Mutating a minibinder against a Parcubacteria thioesterase

The target is a thioesterase from the Parcubacteria group: MTKPRAFQDYFPRMTCFGCGPNNRSGLKIKSFWTEDGLNVICSWKPKITHSSGMPNVLQGGIIATLIDCHSIWTAIAYDYRDENRSFGTEPMPGYVTGTFNEIRLMRPTPLDAKIVLCARVINKLRKKAIIHCELFADGVLCAKGEITAIRLEESRYIR

The starting design is a 70-residue minibinder: DEEEREILRTMLRNAEKVLAYNTSPDASGPSRDDPEAAWSAQGALQMRYNKSELESLRVLIRYLRRQLAQ

Computed backbone of the complex, before any changes:
């Protein structure tokens, strides 16, 4: 079976702290379509350096970063597909984070857990995309977010 | 490797327990919005999910099953 290419790996020069492949200190998340063509998934493993300072608890700002970046890449992926364009081709859909409508930390996220985020675009109107994202740790829902992404005329990423 | 597969199996078992809890006709939820319950291990598998959260849980389960089938 051919291994799918992560969305982020189509832009190997990107340096975002959350998702950039070219950031040595970054989280380097990788996002993929699921088979249903609606949901986008990211699997990620924390390191001890991502501690909240509480025993076995992932830092809340790291959680927000995961939700933010994965949601934006979900919007990018939807637009590539909806426009019938090969992923990675120019022009890149120029989404920026507009609003964290909600980020809710529902229970402590274990630092020693494997993290899986599941996201989907739930609404699009003009230049806005609304993304729902849930974060699971060891199979248990620990956090969720709703993100408004804004599509600019041109992508602002250096890539 | 076998360590990663065991992690995935544990994730799947937990996700399936949460789904079973949330689809039981007689299930009662823990205290909603109670911070002490949220921080207890007892509450991890017995939290009530809403419709959207259950749909994402089903997506997670399908994903885990596919990973383990490889």
């Amino acid at each position: 079976m051919t291994k799918p290419r992560a969305f982020q790996d189509y832009f190997p020069r990107m340096t975002c702290f959350g998702c950039g492949p070219n950031n040595r200190s970054g989280l380097k998340i990788k996002s993929f379509w699921t088979e249903d063509g609606l949901n986008v998934i990211c699997s990620w493993k924390p390191k001890i350096t991502h501690s909240s300072g509480m025993p076995n608890v992932l830092q809340g700002g790291i959680i927000a970063t995961l939700i933010d970046c994965h949601s934006i890449w979900t919007a990018i992926a939807y637009d590539y597909r909806d426009e019938n364009r090969s992923f990675g081709t120019e022009p890149m859909p120029g989404y920026v984070t507009g609003t964290f409508n909600e980020i809710r930390l529902m229970r402590p996220t274990p630092l020693d857990a494997k993290i899986v985020l599941c996201a989907r675009v739930i609404n699009k109107l003009r230049k806005k995309a609304i993304i729902h994202c849930e974060l699971f740790a060891d199979g248990v829902l620990c956090a969720k977010g709703e993100i408004t992404a804004i599509r600019l005329e041109e992508s602002r990423y250096i890539r | 490797d076998e360590e990663e597969r065991e992690i995935l199996r544990t994730m799947l078992r937990n996700a399936e327990k949460v789904l079973a809890y949330n689809t039981s006709p007689d299930a009662s939820g823990p205290s909603r919005d109670d911070p002490e319950a949220a921080w207890s291990a007892q509450g991890a598998l017995q939290m009530r999910y809403n419709k959207s959260e259950l749909e994402s849980l089903r997506v997670l389960i399908r994903y885990l099953r596919r990973q383990l089938a490889q």

All structures and effects on binding here are a model's predictions, not measurements.

The first variant was I7T+A38Q. The binder's I7, in helix 1, lay against the target's K114, while A38, in the long loop between the helices, touched the target's R107 and hydrogen-bonded to it through the backbone. The predicted verdict was neutral. T7 still met K114, and Q38 reached M106 while keeping the backbone bond, which needs no particular side chain. The starting design stayed in place.

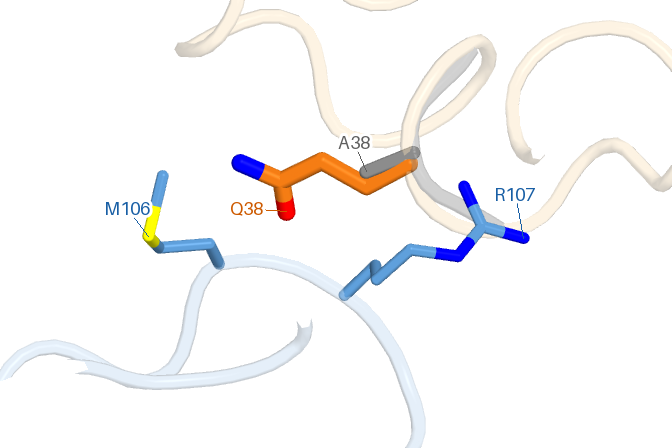
A38Q near the target's M106 and R107, with the old side chain in gray, the new one in orange and target residues in blue. Here and below, any dashes link polar atoms that lie close in one sampled model; the text follows the consensus of the predictions, so the two can differ.

In A37G+Y63L, the loop's A37 had only grazed the target's R107, and Y63 in helix 2 had rested on the target's I41. Predicted binding was severely impaired. G37 and L63 kept the same partners, so the contacts leave this unexplained. Glycine may have loosened the loop, or leucine may have covered less surface than the ring.

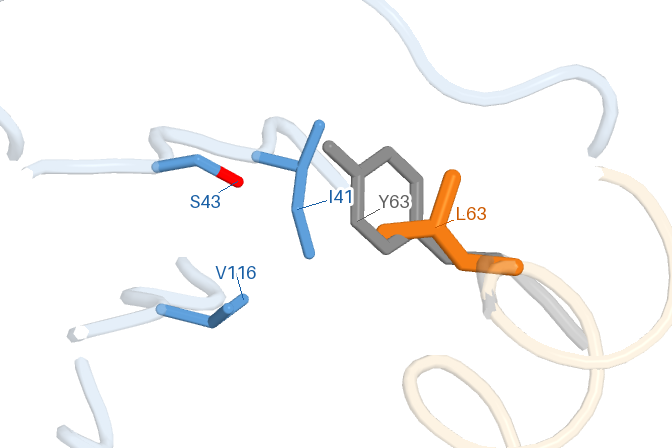
Y63L beside the target's I41, S43 and V116.

A38T+S52D changed the alanine beside the target's R107 and a helix 2 serine that hydrogen-bonded to the target's R120 and E134. The model rated this binder comparable to the starting design. T38 kept the backbone bond, while D52 hardly reached either partner, suggesting that the serine's bonds were dispensable.

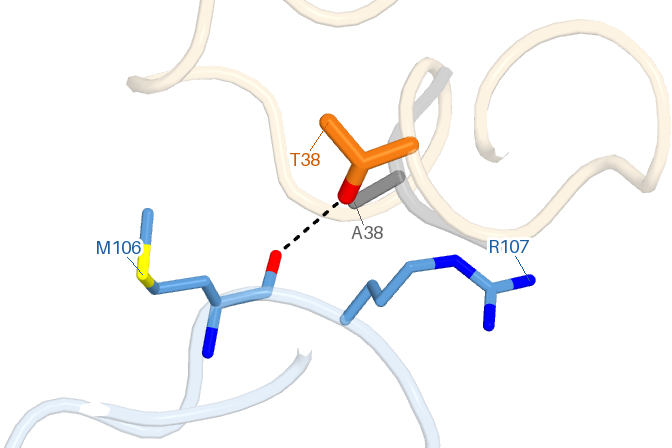
A38T beside the target's M106 and R107.

R32A+A38Q paired the same glutamine substitution beside the target's R107 with the removal of a loop arginine that had no steady contact. This binder was predicted to grip better, and it became the best design so far. Q38 hydrogen-bonded to the backbone of the target's L105 and lay against M106 and R107, and the binder's D33 gained a salt bridge to the target's K144. Since A38Q had been neutral alongside I7T, losing the arginine may have helped the loop settle near this positively charged patch, though R32A was never tried alone.

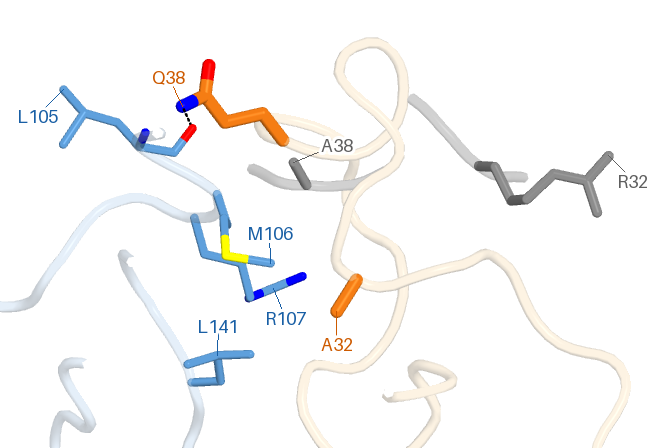
A38Q and R32A with the target's L105, M106, R107 and L141.

Next came S52Q+E55S, both in helix 2. S52 bonded to the target's R120 and E134, whereas E55 had no lasting partner. The modelled interface was plausibly more stable, so these mutations were carried forward with R32A+A38Q as the best design so far. Q52 only brushed the serine's partners, S55 made no steady contact, and the binder's R62 lost its salt bridge to the target's D36. The contacts do not account for the gain.

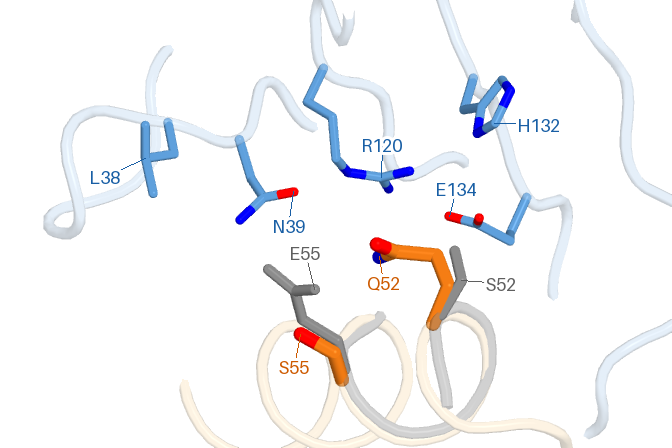
S52Q and E55S near the target's L38, N39, R120, H132 and E134.

A41I+N50E altered loop residues that just skimmed the target, A41 at R107 and N50 at K144. With these mutations, binding was expected to weaken. E50 formed a salt bridge with K144, but I41 added little, and the binder's Q38 lost its bond to L105 and its snug fit against M106 and R107. A shift in the loop may have cost more than the bridge returned.

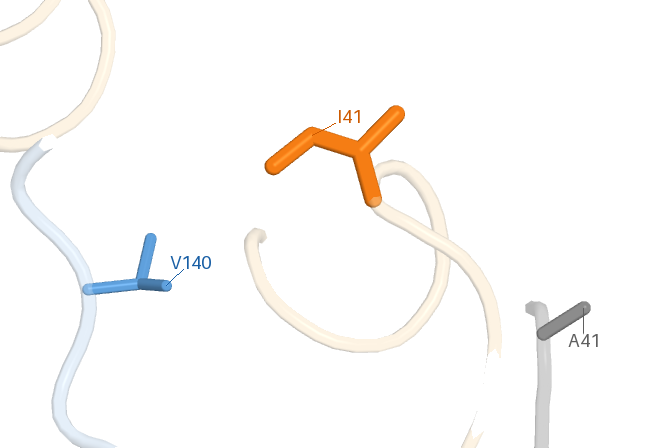
A41I near the target's V140, with the old binder laid onto the new pose.

In M11Y+Q38E, helix 1's M11 had touched the target's K114, V116 and D138, and Q38 had fitted along the target's L105 to R107. The computed result was a loss. Y11 made extensive contact, including hydrogen bonds to the backbone of K114 and F136, but E38 kept only R107, and the binder's W39 lost the target's M54. Glutamate cannot donate a hydrogen bond as glutamine does, and the bulky tyrosine may have displaced its neighbours.

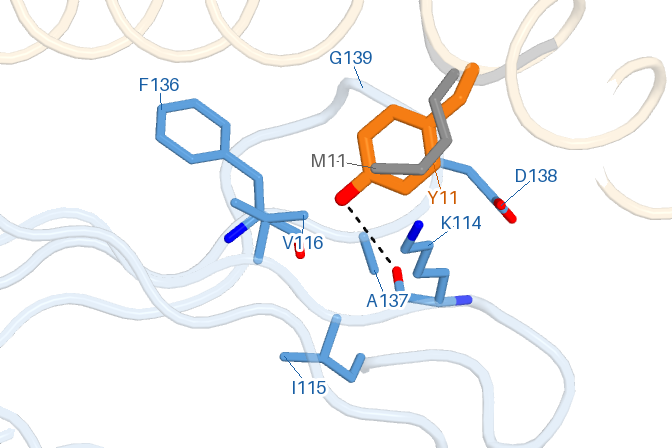
M11Y among the target's K114, I115, V116 and F136 through G139.

N50E+L57A combined the loop change near the target's K144 with the trimming of a helix 2 leucine that sat on the target's F136. Predicted binding was impaired. E50 again paired with K144, while the binder's D33 lost that lysine and Q38 lost its bond to L105. A57 still reached F136. The acids may have competed for K144, and alanine probably covered the ring less well.

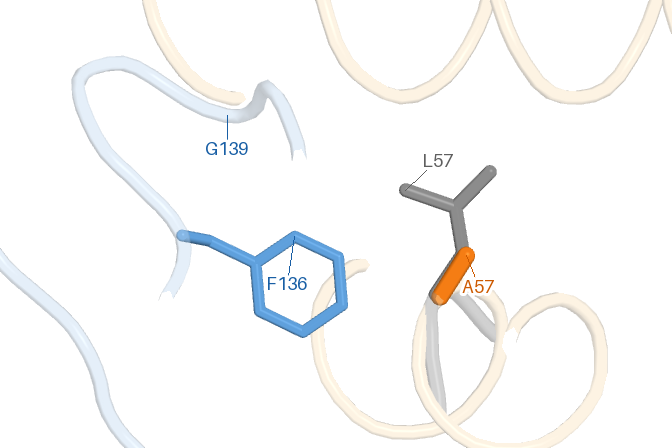
L57A beside the target's F136 and G139.

M11F+A15R enlarged two helix 1 residues: M11, against the target's K114, V116 and D138, and A15, at the fringe of the target's G139. This was a far weaker predicted binder than the best design so far. The model could not place it reliably, so there were no new contacts to read. Crowding near the target's D138 and G139 is a possible cause.

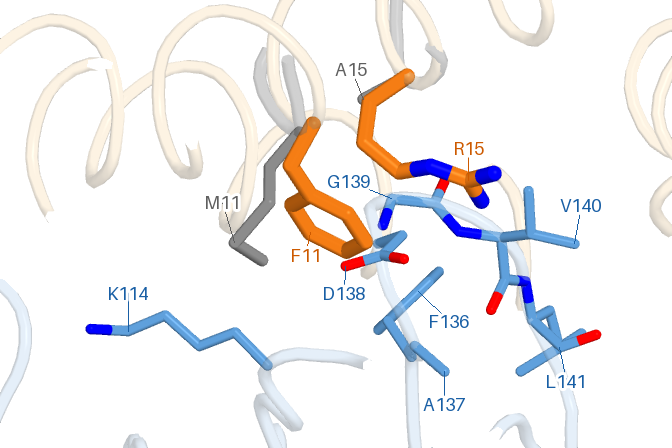
M11F and A15R laid onto the earlier design's pose, near the target's K114 and F136 through L141.

L45W+Y49V changed the loop's L45, which grazed the target's V140, and Y49, which lay on the target's L141 and hydrogen-bonded to its backbone. The modelled grip was much worse. W45 found no steady partner, and V49 touched L141 without the bond. Valine lacks tyrosine's reach and hydroxyl, a likely cost, although the tryptophan may have contributed.

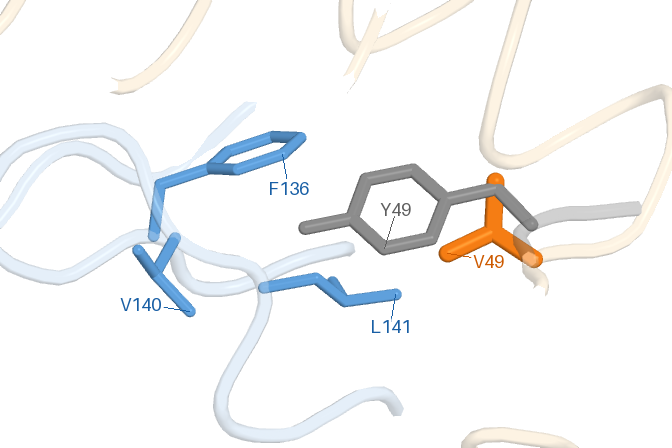
Y49V with the target's F136, V140 and L141.

In E4M+L60V, helix 1's E4 had formed a salt bridge with the target's K114, and helix 2's L60 had covered the target's V116, F136 and G139. The predicted interface was about as stable as before. M4 lay against K114, and V60 kept V116 and F136, so a smaller hydrophobic residue seemed adequate there. The best design so far was unchanged.

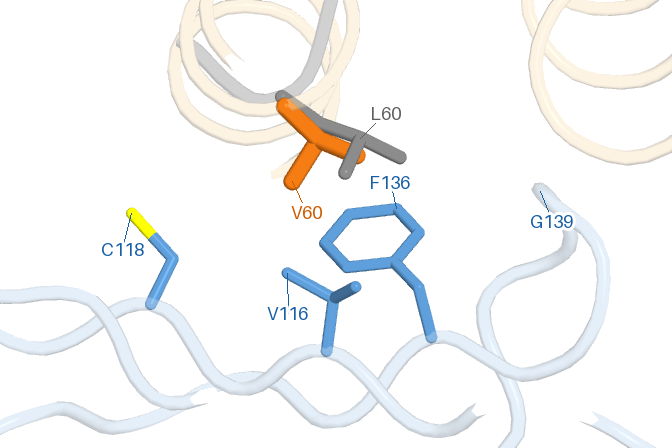
L60V with the target's V116, C118, F136 and G139.

E4R+Q52D reversed the charge of the binder's salt-bridge partner for K114 and replaced the glutamine loosely adjoining the target's R120 and E134. Binding was expected to stay about the same. Neither new residue held a steady contact, which suggested that the interface depended little on either position.

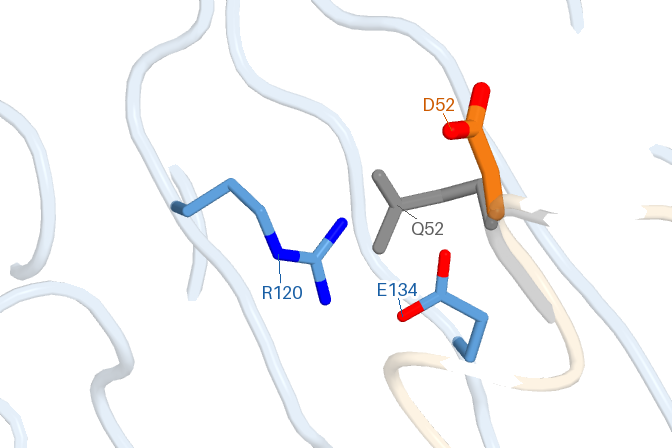
Q52D near the target's R120 and E134.

L8H+S56N replaced a helix 1 leucine on the target's K114 and a helix 2 serine that bonded to the target's R120 and E134 and nestled against F136. The model called it a loss. H8 hydrogen-bonded to K114, and N56 kept the serine's bonds but no longer met F136. The site may suit a small side chain, or the nonpolar contact at position 8 may have been missed.

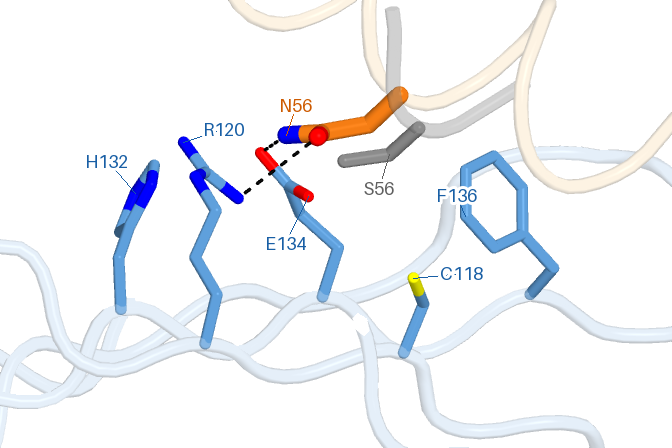
S56N among the target's C118, R120, H132, E134 and F136.

In A32P+Q38R, the loop's A32 had been in faint contact with the target's M106, and Q38 had bonded to L105 while lying along M106 and R107. Computed binding was impaired. P32 moved against M106 and R38 kept all of the glutamine's contacts, so no lost contact explains it. Proline may have strained the loop, or the arginine may have been repelled by the target's R107.

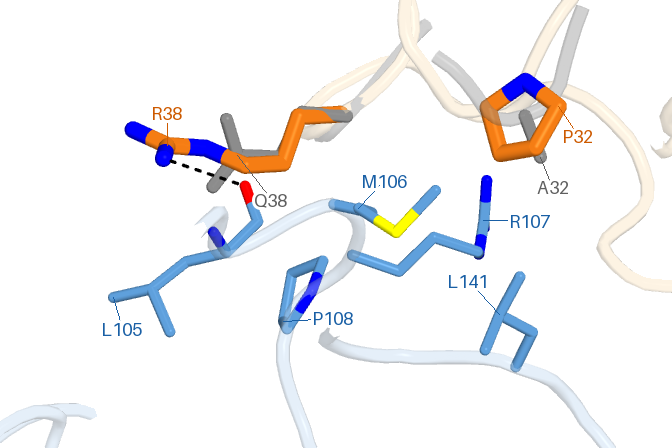
Q38R and A32P near the target's L105 through P108 and L141.

D33N+L45E neutralized the loop aspartate that bridged to the target's R104 and K144, and put an acid in place of the leucine near the target's V140. The binder came out weaker in the prediction than the best design so far. Neither new residue held on to the target, and the binder's Q38 lost its fit along L105 to R107. The aspartate's charge may have been holding this stretch of loop in position.

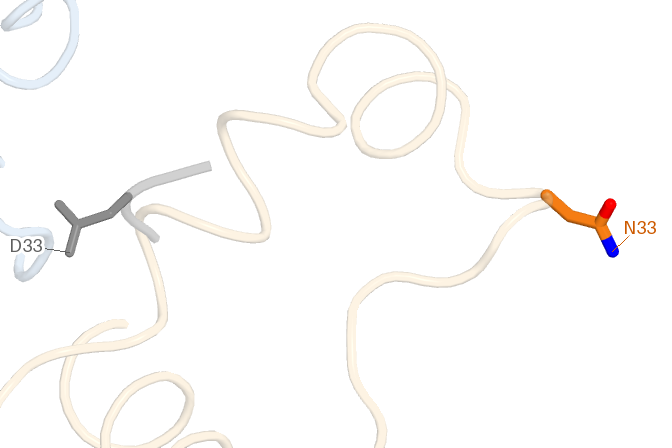
D33N, with the old binder laid onto the new pose and no target residue close enough to draw.

L45K+Q52I changed two peripheral residues, L45 by the target's V140 and Q52 by the target's R120 and E134. The predicted grip was about the same. K45 and I52 also made only glancing contact. Position 45 apparently did not need leucine, which pointed more toward Y49V and D33N in the earlier losses, without clearing tryptophan or glutamate at 45.

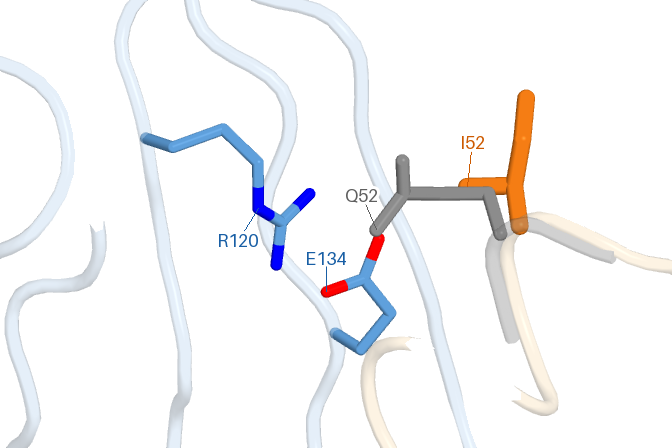
Q52I near the target's R120 and E134.

Y49R+L57M replaced the loop tyrosine bonded to the target's L141 and the helix 2 leucine on the target's F136. The interface was predicted to be far less stable, and no trustworthy pose emerged. Arginine would have brought positive charge near the target's R104 and K144, and methionine may have fitted F136 poorly. Every variant altering either position fared worse, though always with a second mutation present.

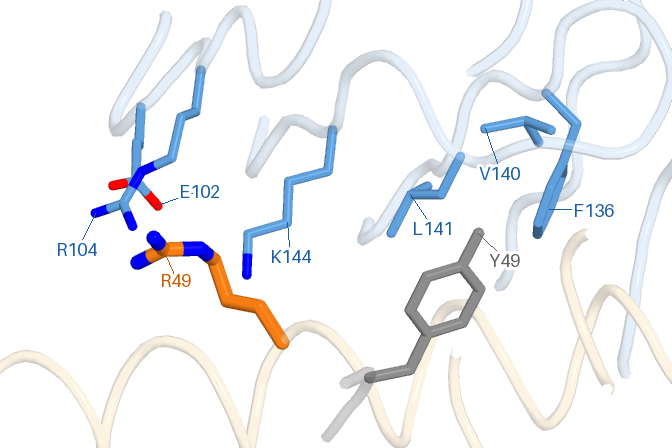
Y49R laid onto the earlier design's pose, with the target's E102, R104, F136, V140, L141 and K144.

M11Q+Q38A exchanged the methionine on the target's K114, V116 and D138 and returned the glutamine along L105 to R107 to alanine. Binding was expected to change little. Q11 kept K114 and D138, while A38 retained only light contact. Q38's bond thus appeared optional, and position 11 seemed to accept a flexible chain more readily than a ring.

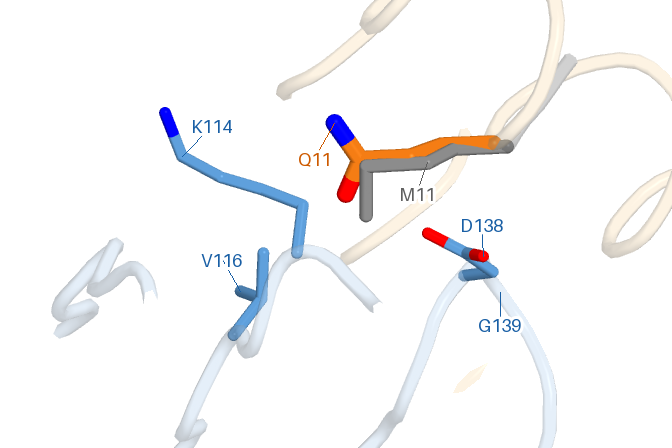
M11Q with the target's K114, V116, D138 and G139.

In S40P+R66H, the loop's S40 had bonded through its backbone to the target's R107, and helix 2's R66 had formed a salt bridge with the target's E35. The predicted verdict was neutral. P40 merely brushed R107, and H66 hydrogen-bonded to E35. Neither original interaction appeared essential, and the variant was not kept.

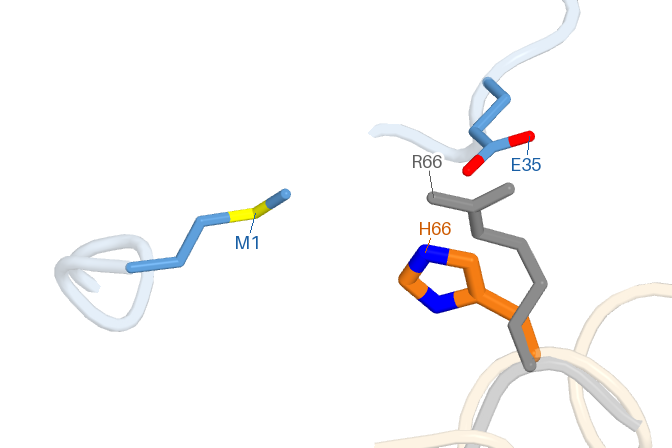
R66H near the target's M1 and E35.

The best design overall carried R32A+A38Q+S52Q+E55S. It had a confidently modelled interface and was predicted to bind far better than the start: DEEEREILRTMLRNAEKVLAYNTSPDASGPSADDPEAQWSAQGALQMRYNKQELSSLRVLIRYLRRQLAQ

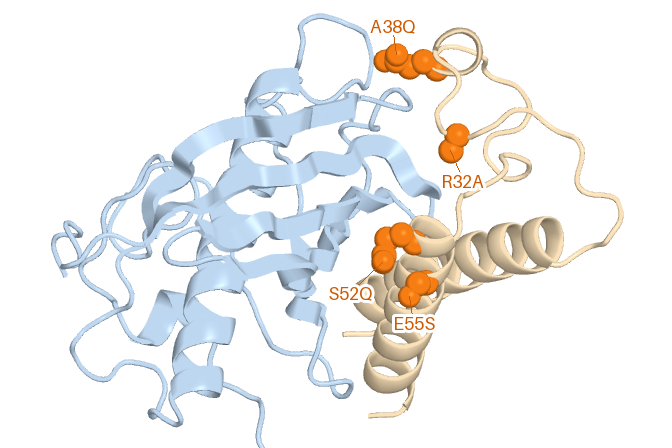
The final complex, with the target in pale blue, the binder in pale orange and side chains that differ from the start as orange spheres.

The predictions favor a binder that covers the target's exposed strands with hydrophobic side chains from helix 2: leucine at 57 on F136, leucine or valine at 60 on V116 and F136, and probably tyrosine at 63 on I41. A small serine at 56 suits the spot beside the target's R120 and E134. In the loop, they favor tyrosine at 49 to bond with the backbone of the target's L141, aspartate at 33 facing R104 and K144, alanine at 32 and an uncharged residue at 38. The binder's W39, against the target's M54, V57 and P108, was never varied. Helix 1 appears to suit leucine at 8 and a flexible side chain at 11, while positions 4 and 52 are permissive.

Since mutations came in pairs, each preference is an inference. With that caveat, the predictions argue against rings at 11, arginine at 15, charge at 38, glutamate at 50, and glycine at 37 or proline at 32. They also argue against adding a salt bridge or hydrogen bond at the expense of the loop's existing fit.